# Variants of a minibinder against a Paenibacillus adhesin domain-containing protein

The target was an adhesin domain-containing protein from Paenibacillus.

Target sequence: MPALNQLQEDRNPLKVYGSRLCRGNMDAALVHVFGHLHVKGNLTTARLKLLGECSIGRSCAAQEITSFGSLRVQSLQAKKVVSNGYLSVTRDAAADEFQADGCVRANSLSCGKSIHIKLGSPCKVRHMMAEREITVSPSSKLINGLMSPFRRLRCETIEARAITLYKTQADIVSGVNITVGPGCVIQEIRYSGTLIVHPKSRVGKTILIHESGGLIK

Starting binder: NKLKILDEIRKLINAMLIILRDIMIEEVKKEIKDEEEAEEEIEKIESIFSKLFWDVTLIYLKIKKKLQ

Predicted starting complex, target first:
């Protein structure tokens, strides 16, 4: 029985060279894009490898997404996302591991493990959360020098156990161990372990949360 | 090393394109008050920049292959 489904899904990777429009849904075991792909509906795959441009009218569900260029979608579900370039998720993105170098835009980004964003350009993620770790860092030495006034991550909320921030504007940052790097403007921090704030950053209110109320026997 | 410099240049070009895109979208939002008309113009801008991102990627890959 797996052989029939495997033949349908594993027969060949779906390869897109040049430009391709799919007016409905695309379901393939592997999708390799070397050009332009537009899917009006949903994209379902085990692996999306993008070198170029891909826009998906509804949702993308995958195990792994490797994007080099531009990826635009309404909703995104994966285990691992690696984006180098421009990633726009109109609504919600969910993964276990998320790595980006460049630009990220989303209403929410929620990961079961970690989020690492190398800021190359203006980013906006309204609600950003990870179970373990969120790290925001500079993209490259060249971009750091020439594009410094334009690099900023804007969030409403940021939540993880360990948080390291760089050039981030946020309303509420919640976590256990929080390091606020240079260039941050944060209205409120809620922490239960350690808090380190760079002198070149501004934090309005800090609240140390004692977890003694949840004392474990 | 030429490959590292090429990658840095690609990232710089992409960052500049994103900033330009944002400026153009903000100008549309300032000048066009009708939300439907503004969104239509924004989608045109998005399409143009998606093609530009592809062009940068393609050029990068072509040069990268020659350097390897």
């Amino acid at each position: 029985m797996p052989a029939l489904n495997q033949l349908q899904e594993d027969r060949n990777p779906l390869k897109v060279y040049g430009s391709r429009l799919c007016r409905g849904n695309m379901d393939a075991a592997l999708v390799h894009v070397f050009g332009h792909l537009h899917v009006k509906g949903n994209l379902t795959t085990a692996r999306l490898k993008l070198l170029g441009e891909c826009s998906i009218g509804r949702s993308c569900a995958a195990q792994e997404i490797t994007s080099f260029g531009s990826l635009r979608v309404q909703s995104l579900q994966a285990k691992k996302v690696v984006s180098n370039g421009y990633l726009s998720v109109t609504r919600d993105a969910a993964a276990d591991e998320f790595q980006a170098d460049g630009c990220v835009r989303a209403n929410s980004l929620s990961c079961g493990k970690s989020i690492h964003i190398k800021l190359g350009s203006p980013c906006k993620v309204r609600h950003m959360m990870a179970e373990r770790e969120i790290t925001v860092s500079p993209s490259s030495k060249l971009i750091n020098g020439l594009m410094s006034p334009f690099r900023r991550l804007r969030c409403e909320t940021i939540e993880a156990r360990a948080i390291t921030l760089y050039k981030t504007q946020a309303d509420i940052v919640s976590g256990v161990n929080i390091t606020v790097g240079p260039g941050c403007v944060i209205q409120e921090i809620r922490y239960s372990g350690t808090l380190i704030v760079h002198p070149k950053s501004r934090v309005g209110k800090t609240i140390l949360i004692h977890e003694s109320g949840g004392l474990i026997k | 090393n030429k490959l590292k410099i090429l990658d840095e240049i690609r990232k710089l070009i992409n960052a500049m394109l994103i900033i330009l895109r944002d400026i153009m979208i903000e100008e549309v939002k300032k000048e066009i008050k009708d939300e439907e008309e503004a969104e239509e113009e924004i989608e045109k801008i998005e399409s143009i920049f998606s093609k530009l991102f592809w062009d940068v990627t393609l050029i990068y890959l072509k040069i990268k292959k020659k350097l390897q």

All structures and changes in binding described here were computed, not measured.

## Glu46→Leu

The Glu46→Leu mutant, altered in the binder's second helix, ranked lower than the starting design, which remained the template. Neither could be placed reliably on the target, so contacts could not explain the difference.

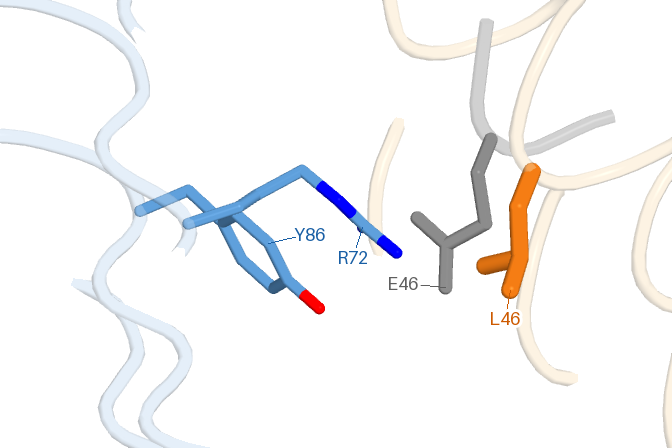
Glu46→Leu, with the old side chain in gray, the new one in orange and target residues Arg72 and Tyr86 in blue. The close-ups each come from a single predicted structure, whose polar contacts are dashed; some don't hold up in repeat predictions, and the text doesn't count them.

## Ala15→Val

In the first helix, Ala15→Val was computed to be unfavorable and was dropped. The binding geometry was uncertain with either residue. Valine generally suits a helix less well than alanine, which may have contributed.

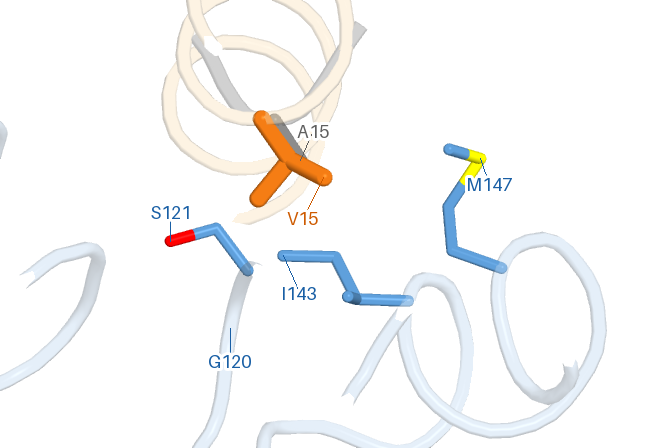
Ala15→Val with target residues Gly120, Ser121, Ile143 and Met147.

## Glu8→Ala and Arg21→Ala

Together, Glu8→Ala and Arg21→Ala came out behind in the prediction, leaving the template unchanged. Both removed a charged side chain from the first helix, but without a dependable model of either complex, no lost interaction could be identified.

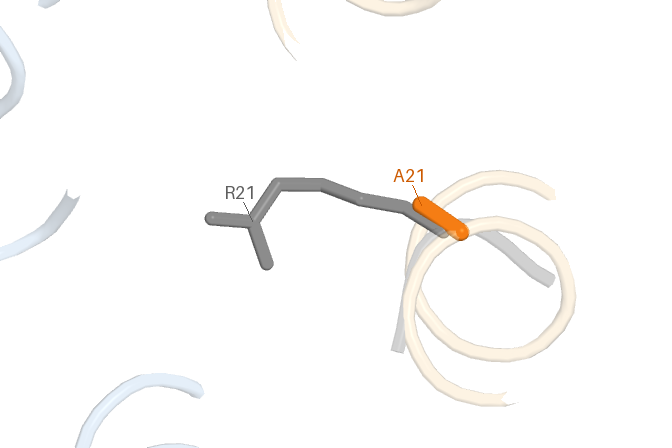
Arg21→Ala, with the old binder laid onto the mutant's pose and no target residue near enough to draw.

## Trp54→Gly

With Trp54→Gly in the second helix, the binder was predicted to bind far better, and this mutant became the template. It now took up a well-defined position, with Gly54 just grazing the target's Gly52, Glu53 and Ser70.

Glycine offers almost no binding surface and usually destabilizes a helix, so the gain probably came from removing an obstruction. The bulky indole ring may have kept the helix from lying close against the target's strands.

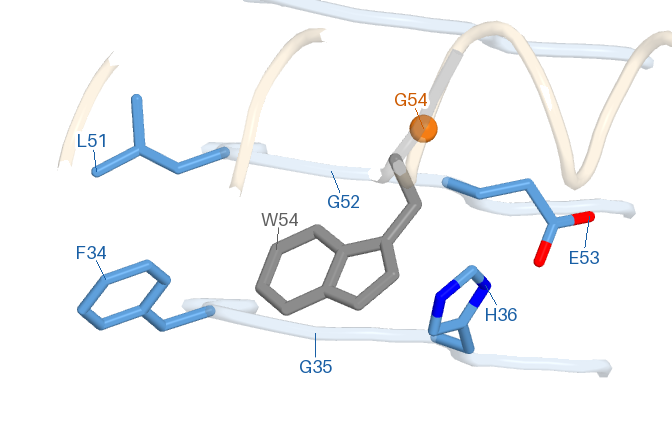
Trp54→Gly with target residues Phe34, Gly35, His36, Leu51, Gly52 and Glu53.

## Glu8→Ser

Predicted affinity decreased sharply with Glu8→Ser, and the edit was discarded. In the template's first helix, Glu8 hydrogen-bonded to the target's Ser140 and rested against Ser140 and Leu142, whereas the mutant had no reliable placement. Serine can also form hydrogen bonds, but it was probably too short to span this gap.

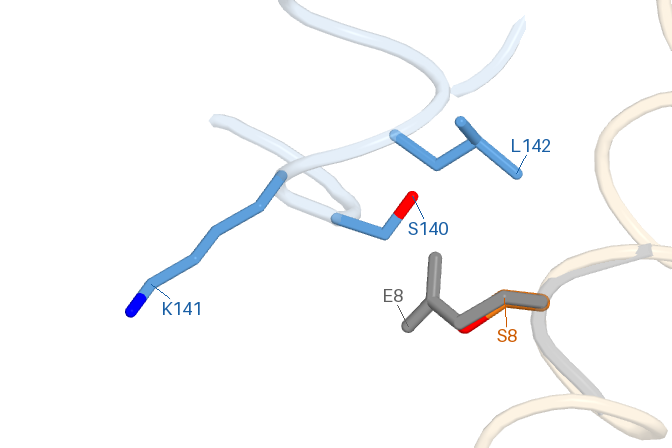
Glu8→Ser laid onto the template's pose, with target residues Ser140, Lys141 and Leu142.

## Leu58→Ser

The second-helix edit Leu58→Ser ranked far lower than the template and was not kept. Leu58 had covered the target's Phe34, Gly35 and Gly52, while serine made no lasting contact. Elsewhere, binder Thr57 came against target Leu51, and binder Arg10 lost its hydrogen bond to target Asn84.

An aromatic ring beside glycines offers a surface that leucine can shield from water. A small polar side chain presumably left it uncovered.

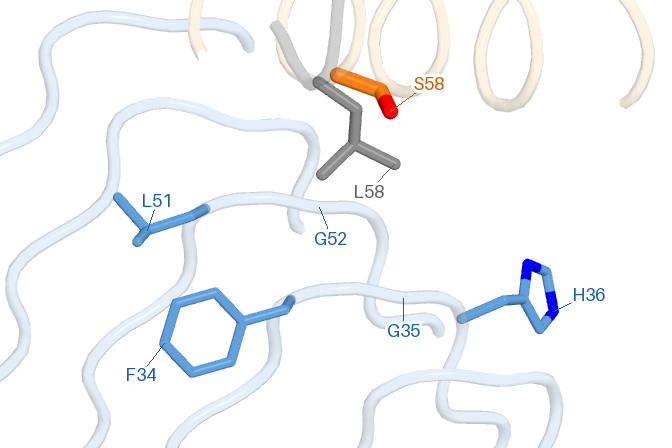
Leu58→Ser with target residues Phe34, Gly35, His36, Leu51 and Gly52.

## Ile18→Thr

Ile18→Thr, in the first helix, was computed to be strongly unfavorable, so the template stood. Isoleucine had nestled against the target's Tyr86, Cys103 and Ser121; with threonine, the complex became ill-defined. Both residues branch at the β-carbon, which suggested that the trouble lay in exchanging hydrocarbon for a hydroxyl group, costly to bury without a partner.

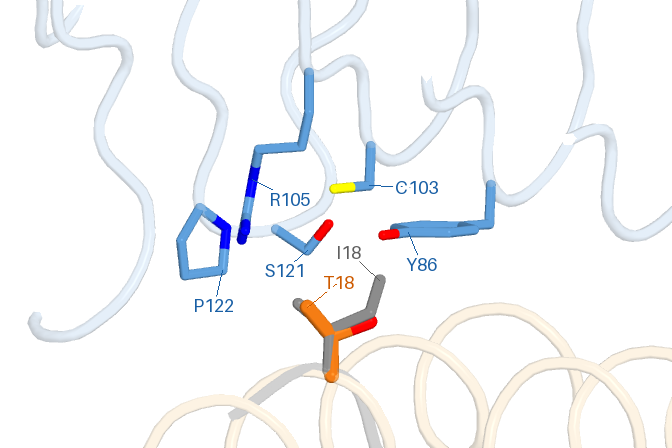
Ile18→Thr laid onto the template's pose, with target residues including Tyr86, Cys103 and Ser121.

## Glu46→Phe and Ser50→Tyr

The mutant combining Glu46→Phe and Ser50→Tyr came out far behind in the prediction and was set aside. On the template's second helix, Glu46 hydrogen-bonded to target Tyr86, while Ser50 hydrogen-bonded to target Glu53 and Ser70 and touched Arg72. No trustworthy arrangement emerged for the mutant. Aromatic rings may have crowded this polar patch, although the effects of the two edits could not be separated.

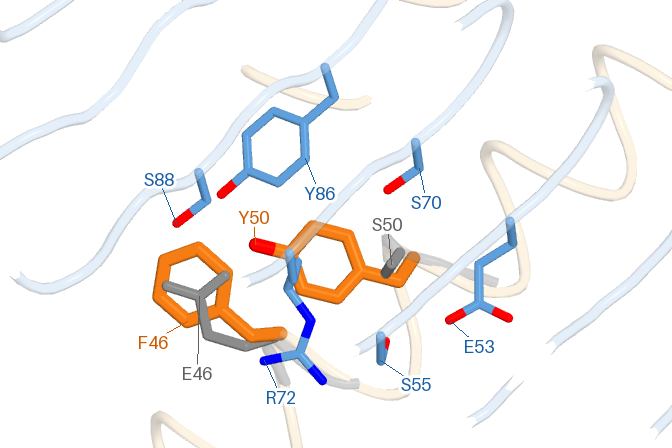
Glu46→Phe and Ser50→Tyr laid onto the template's pose, with target residues including Glu53, Ser70, Arg72 and Tyr86.

## Glu8→Asn and Leu61→Arg

A binder carrying Glu8→Asn and Leu61→Arg was predicted to bind far worse, and neither edit was retained. Its position on the target was uncertain. In the template, Glu8 had reached target Ser140 and Leu142, and Leu61, in the second helix, had lain against target Leu51 and Phe68. Asparagine may have been too short, like serine, while arginine would have brought charge to a hydrophobic patch. Either could have accounted for the loss.

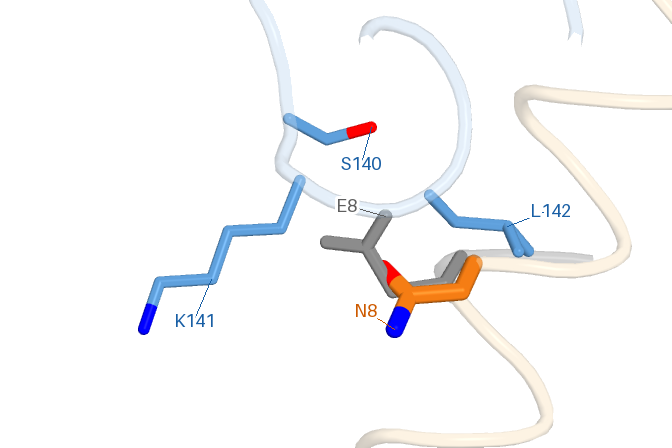
Glu8→Asn laid onto the template's pose, with target residues Ser140, Lys141 and Leu142.

## Ile18→Val

Predicted affinity increased with Ile18→Val, which was carried into the template. Valine kept the contacts with target Cys103 and Ser121 and, in this model, met Pro122 in place of Tyr86. Binder Arg21 also came against target Arg105, while binder Leu12 parted from target Leu142.

Valine and threonine are nearly the same size, so their opposite outcomes pointed to a need for a nonpolar residue here. Being one carbon smaller than isoleucine may have let valine fit more snugly against the target's loop.

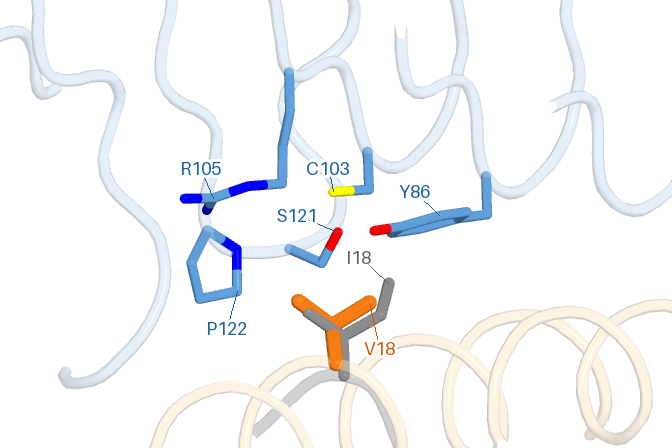
Ile18→Val with target residues Tyr86, Cys103, Arg105, Ser121 and Pro122.

## Arg21→Met and Phe53→Leu

The pair Arg21→Met and Phe53→Leu ranked higher and gave the next template. Binder Arg21 had hydrogen-bonded to target Tyr86 and leaned on it, but also sat near the positive charge of target Arg105. Methionine stayed against Tyr86 without that charge. From the second helix, Leu53 touched Tyr86 as phenylalanine had.

The gain came even though binder Ala15 and Met16 lost contact with target Met147, and binder Glu46 lost its hydrogen bond to Tyr86. Relief of charge repulsion was a plausible cause, but neither edit was tested alone.

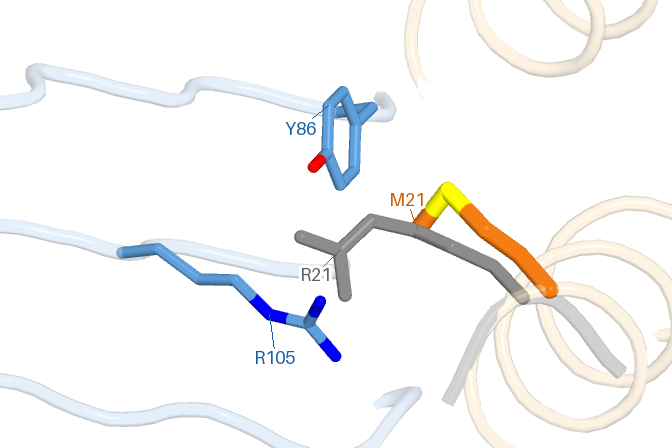
Arg21→Met with target residues Tyr86 and Arg105.

## Leu61→Phe

Leu61→Phe left predicted affinity essentially unchanged, and the template kept leucine. Both side chains lay against the target's Leu51 and Phe68. This patch appeared to accept either an aliphatic or an aromatic partner, with no reward for extra size.

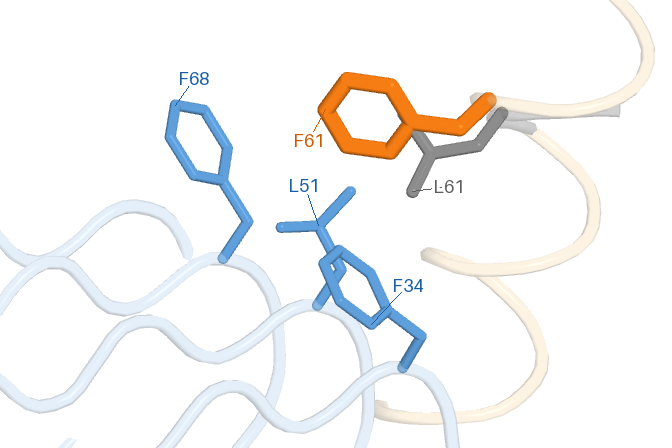
Leu61→Phe with target residues Phe34, Leu51 and Phe68.

## Met21→Phe

The Met21→Phe mutant was predicted to bind much worse and was rejected. Methionine had rested on target Tyr86, but with phenylalanine the binder found no convincing position. Hydrophobicity alone was apparently insufficient: a flexible chain could probably adapt to the space beside Tyr86 where a rigid ring could not.

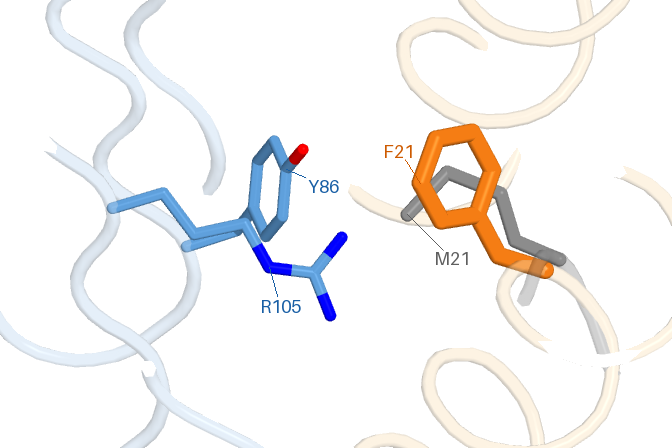
Met21→Phe laid onto the template's pose, with target residues Tyr86 and Arg105.

## Ser50→Asp and Lys51→Tyr

The neighboring second-helix edits Ser50→Asp and Lys51→Tyr came out about level with the template in the prediction and were not adopted. Asp50 gave up serine's hydrogen bond to target Ser70 and formed a salt bridge with target Arg72, but lay near the negative charge of target Glu53. Tyr51 kept lysine's contact with target His36 and lost the one with Glu53.

Meanwhile, binder Glu43 lost its own salt bridge to Arg72, and binder Leu12, Glu46 and Leu53 gained contacts with target Ile143, Arg72 and Ser70, respectively. With one salt bridge traded for another, gains and losses may have canceled.

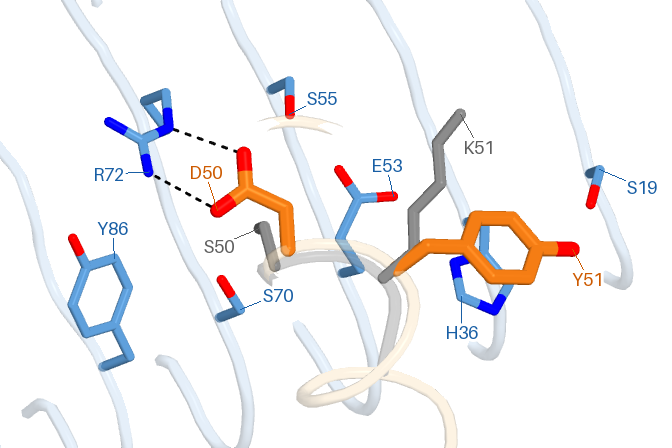
Ser50→Asp and Lys51→Tyr with target residues including His36, Glu53, Ser70 and Arg72.

## Asn14→Gln

In the first helix, Asn14→Gln was computed to be roughly neutral, so asparagine stayed. It had only brushed the target's Gly85 and Ser121, and glutamine was similarly peripheral to Gly69 and Gly85. Binder Ile19 gained a contact with target Met147, without evident benefit.

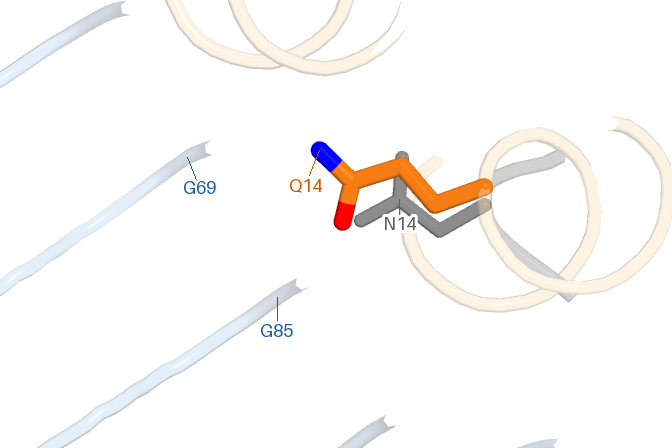
Asn14→Gln with target residues Gly69 and Gly85.

## Met21→Gln and Leu53→Met

With Met21→Gln and Leu53→Met, the mutant ranked about the same as the template, which was retained. Gln21 replaced methionine's nonpolar contact with target Tyr86 by a hydrogen bond, and Met53 touched that tyrosine as leucine had. Binder Met16 also regained target Met147. The result was consistent with position 21 accepting a flexible, uncharged side chain, whether polar or not.

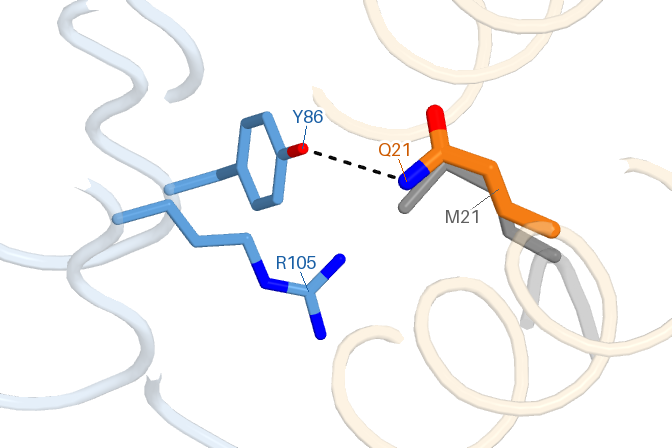
Met21→Gln with target residues Tyr86 and Arg105.

## The final design and the target's preferences

The best design carried Ile18→Val, Arg21→Met, Phe53→Leu and Trp54→Gly. It ranked far higher than the start, and its interface was predicted with confidence.

Final binder: NKLKILDEIRKLINAMLVILMDIMIEEVKKEIKDEEEAEEEIEKIESIFSKLLGDVTLIYLKIKKKLQ

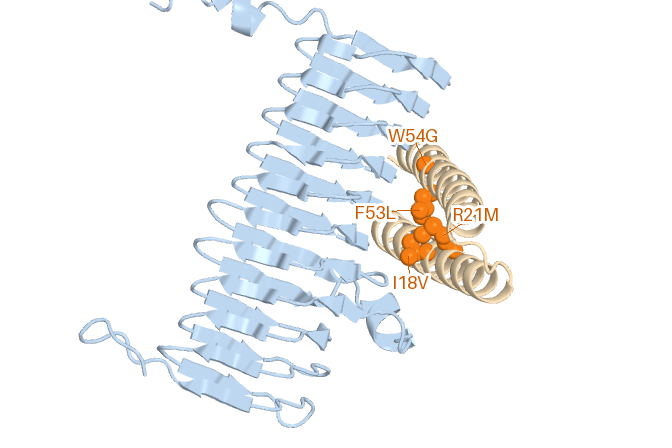
The final complex, with the target in pale blue, the binder in pale orange and side chains that differ from the start as orange spheres.

The predictions favored a second helix able to lie close to the target's strands, with glycine rather than tryptophan at binder position 54. Hydrophobic contacts appeared to carry much of the interface: leucine at 58 against target Phe34, leucine or phenylalanine at 61 against target Leu51 and Phe68, and a compact valine at 18 against target Tyr86, Cys103, Ser121 and Pro122. Around Tyr86, methionine or glutamine served at binder position 21, and leucine or methionine at 53.

Among polar residues, the predictions favored the long reach of binder Glu8 toward target Ser140 and accepted serine or aspartate at position 50. The final model also paired binder Lys11, Asp22 and Glu43 with target Asp101, Arg105 and Arg72, respectively, although those binder positions were never edited.

The clearest things to avoid were bulk at binder position 54, a short side chain at 8, small polar residues at 18 or 58, and an aromatic ring at 21. Paired edits suggested, less firmly, also avoiding positive charge at 21 or 61 and aromatic rings at 46 and 50.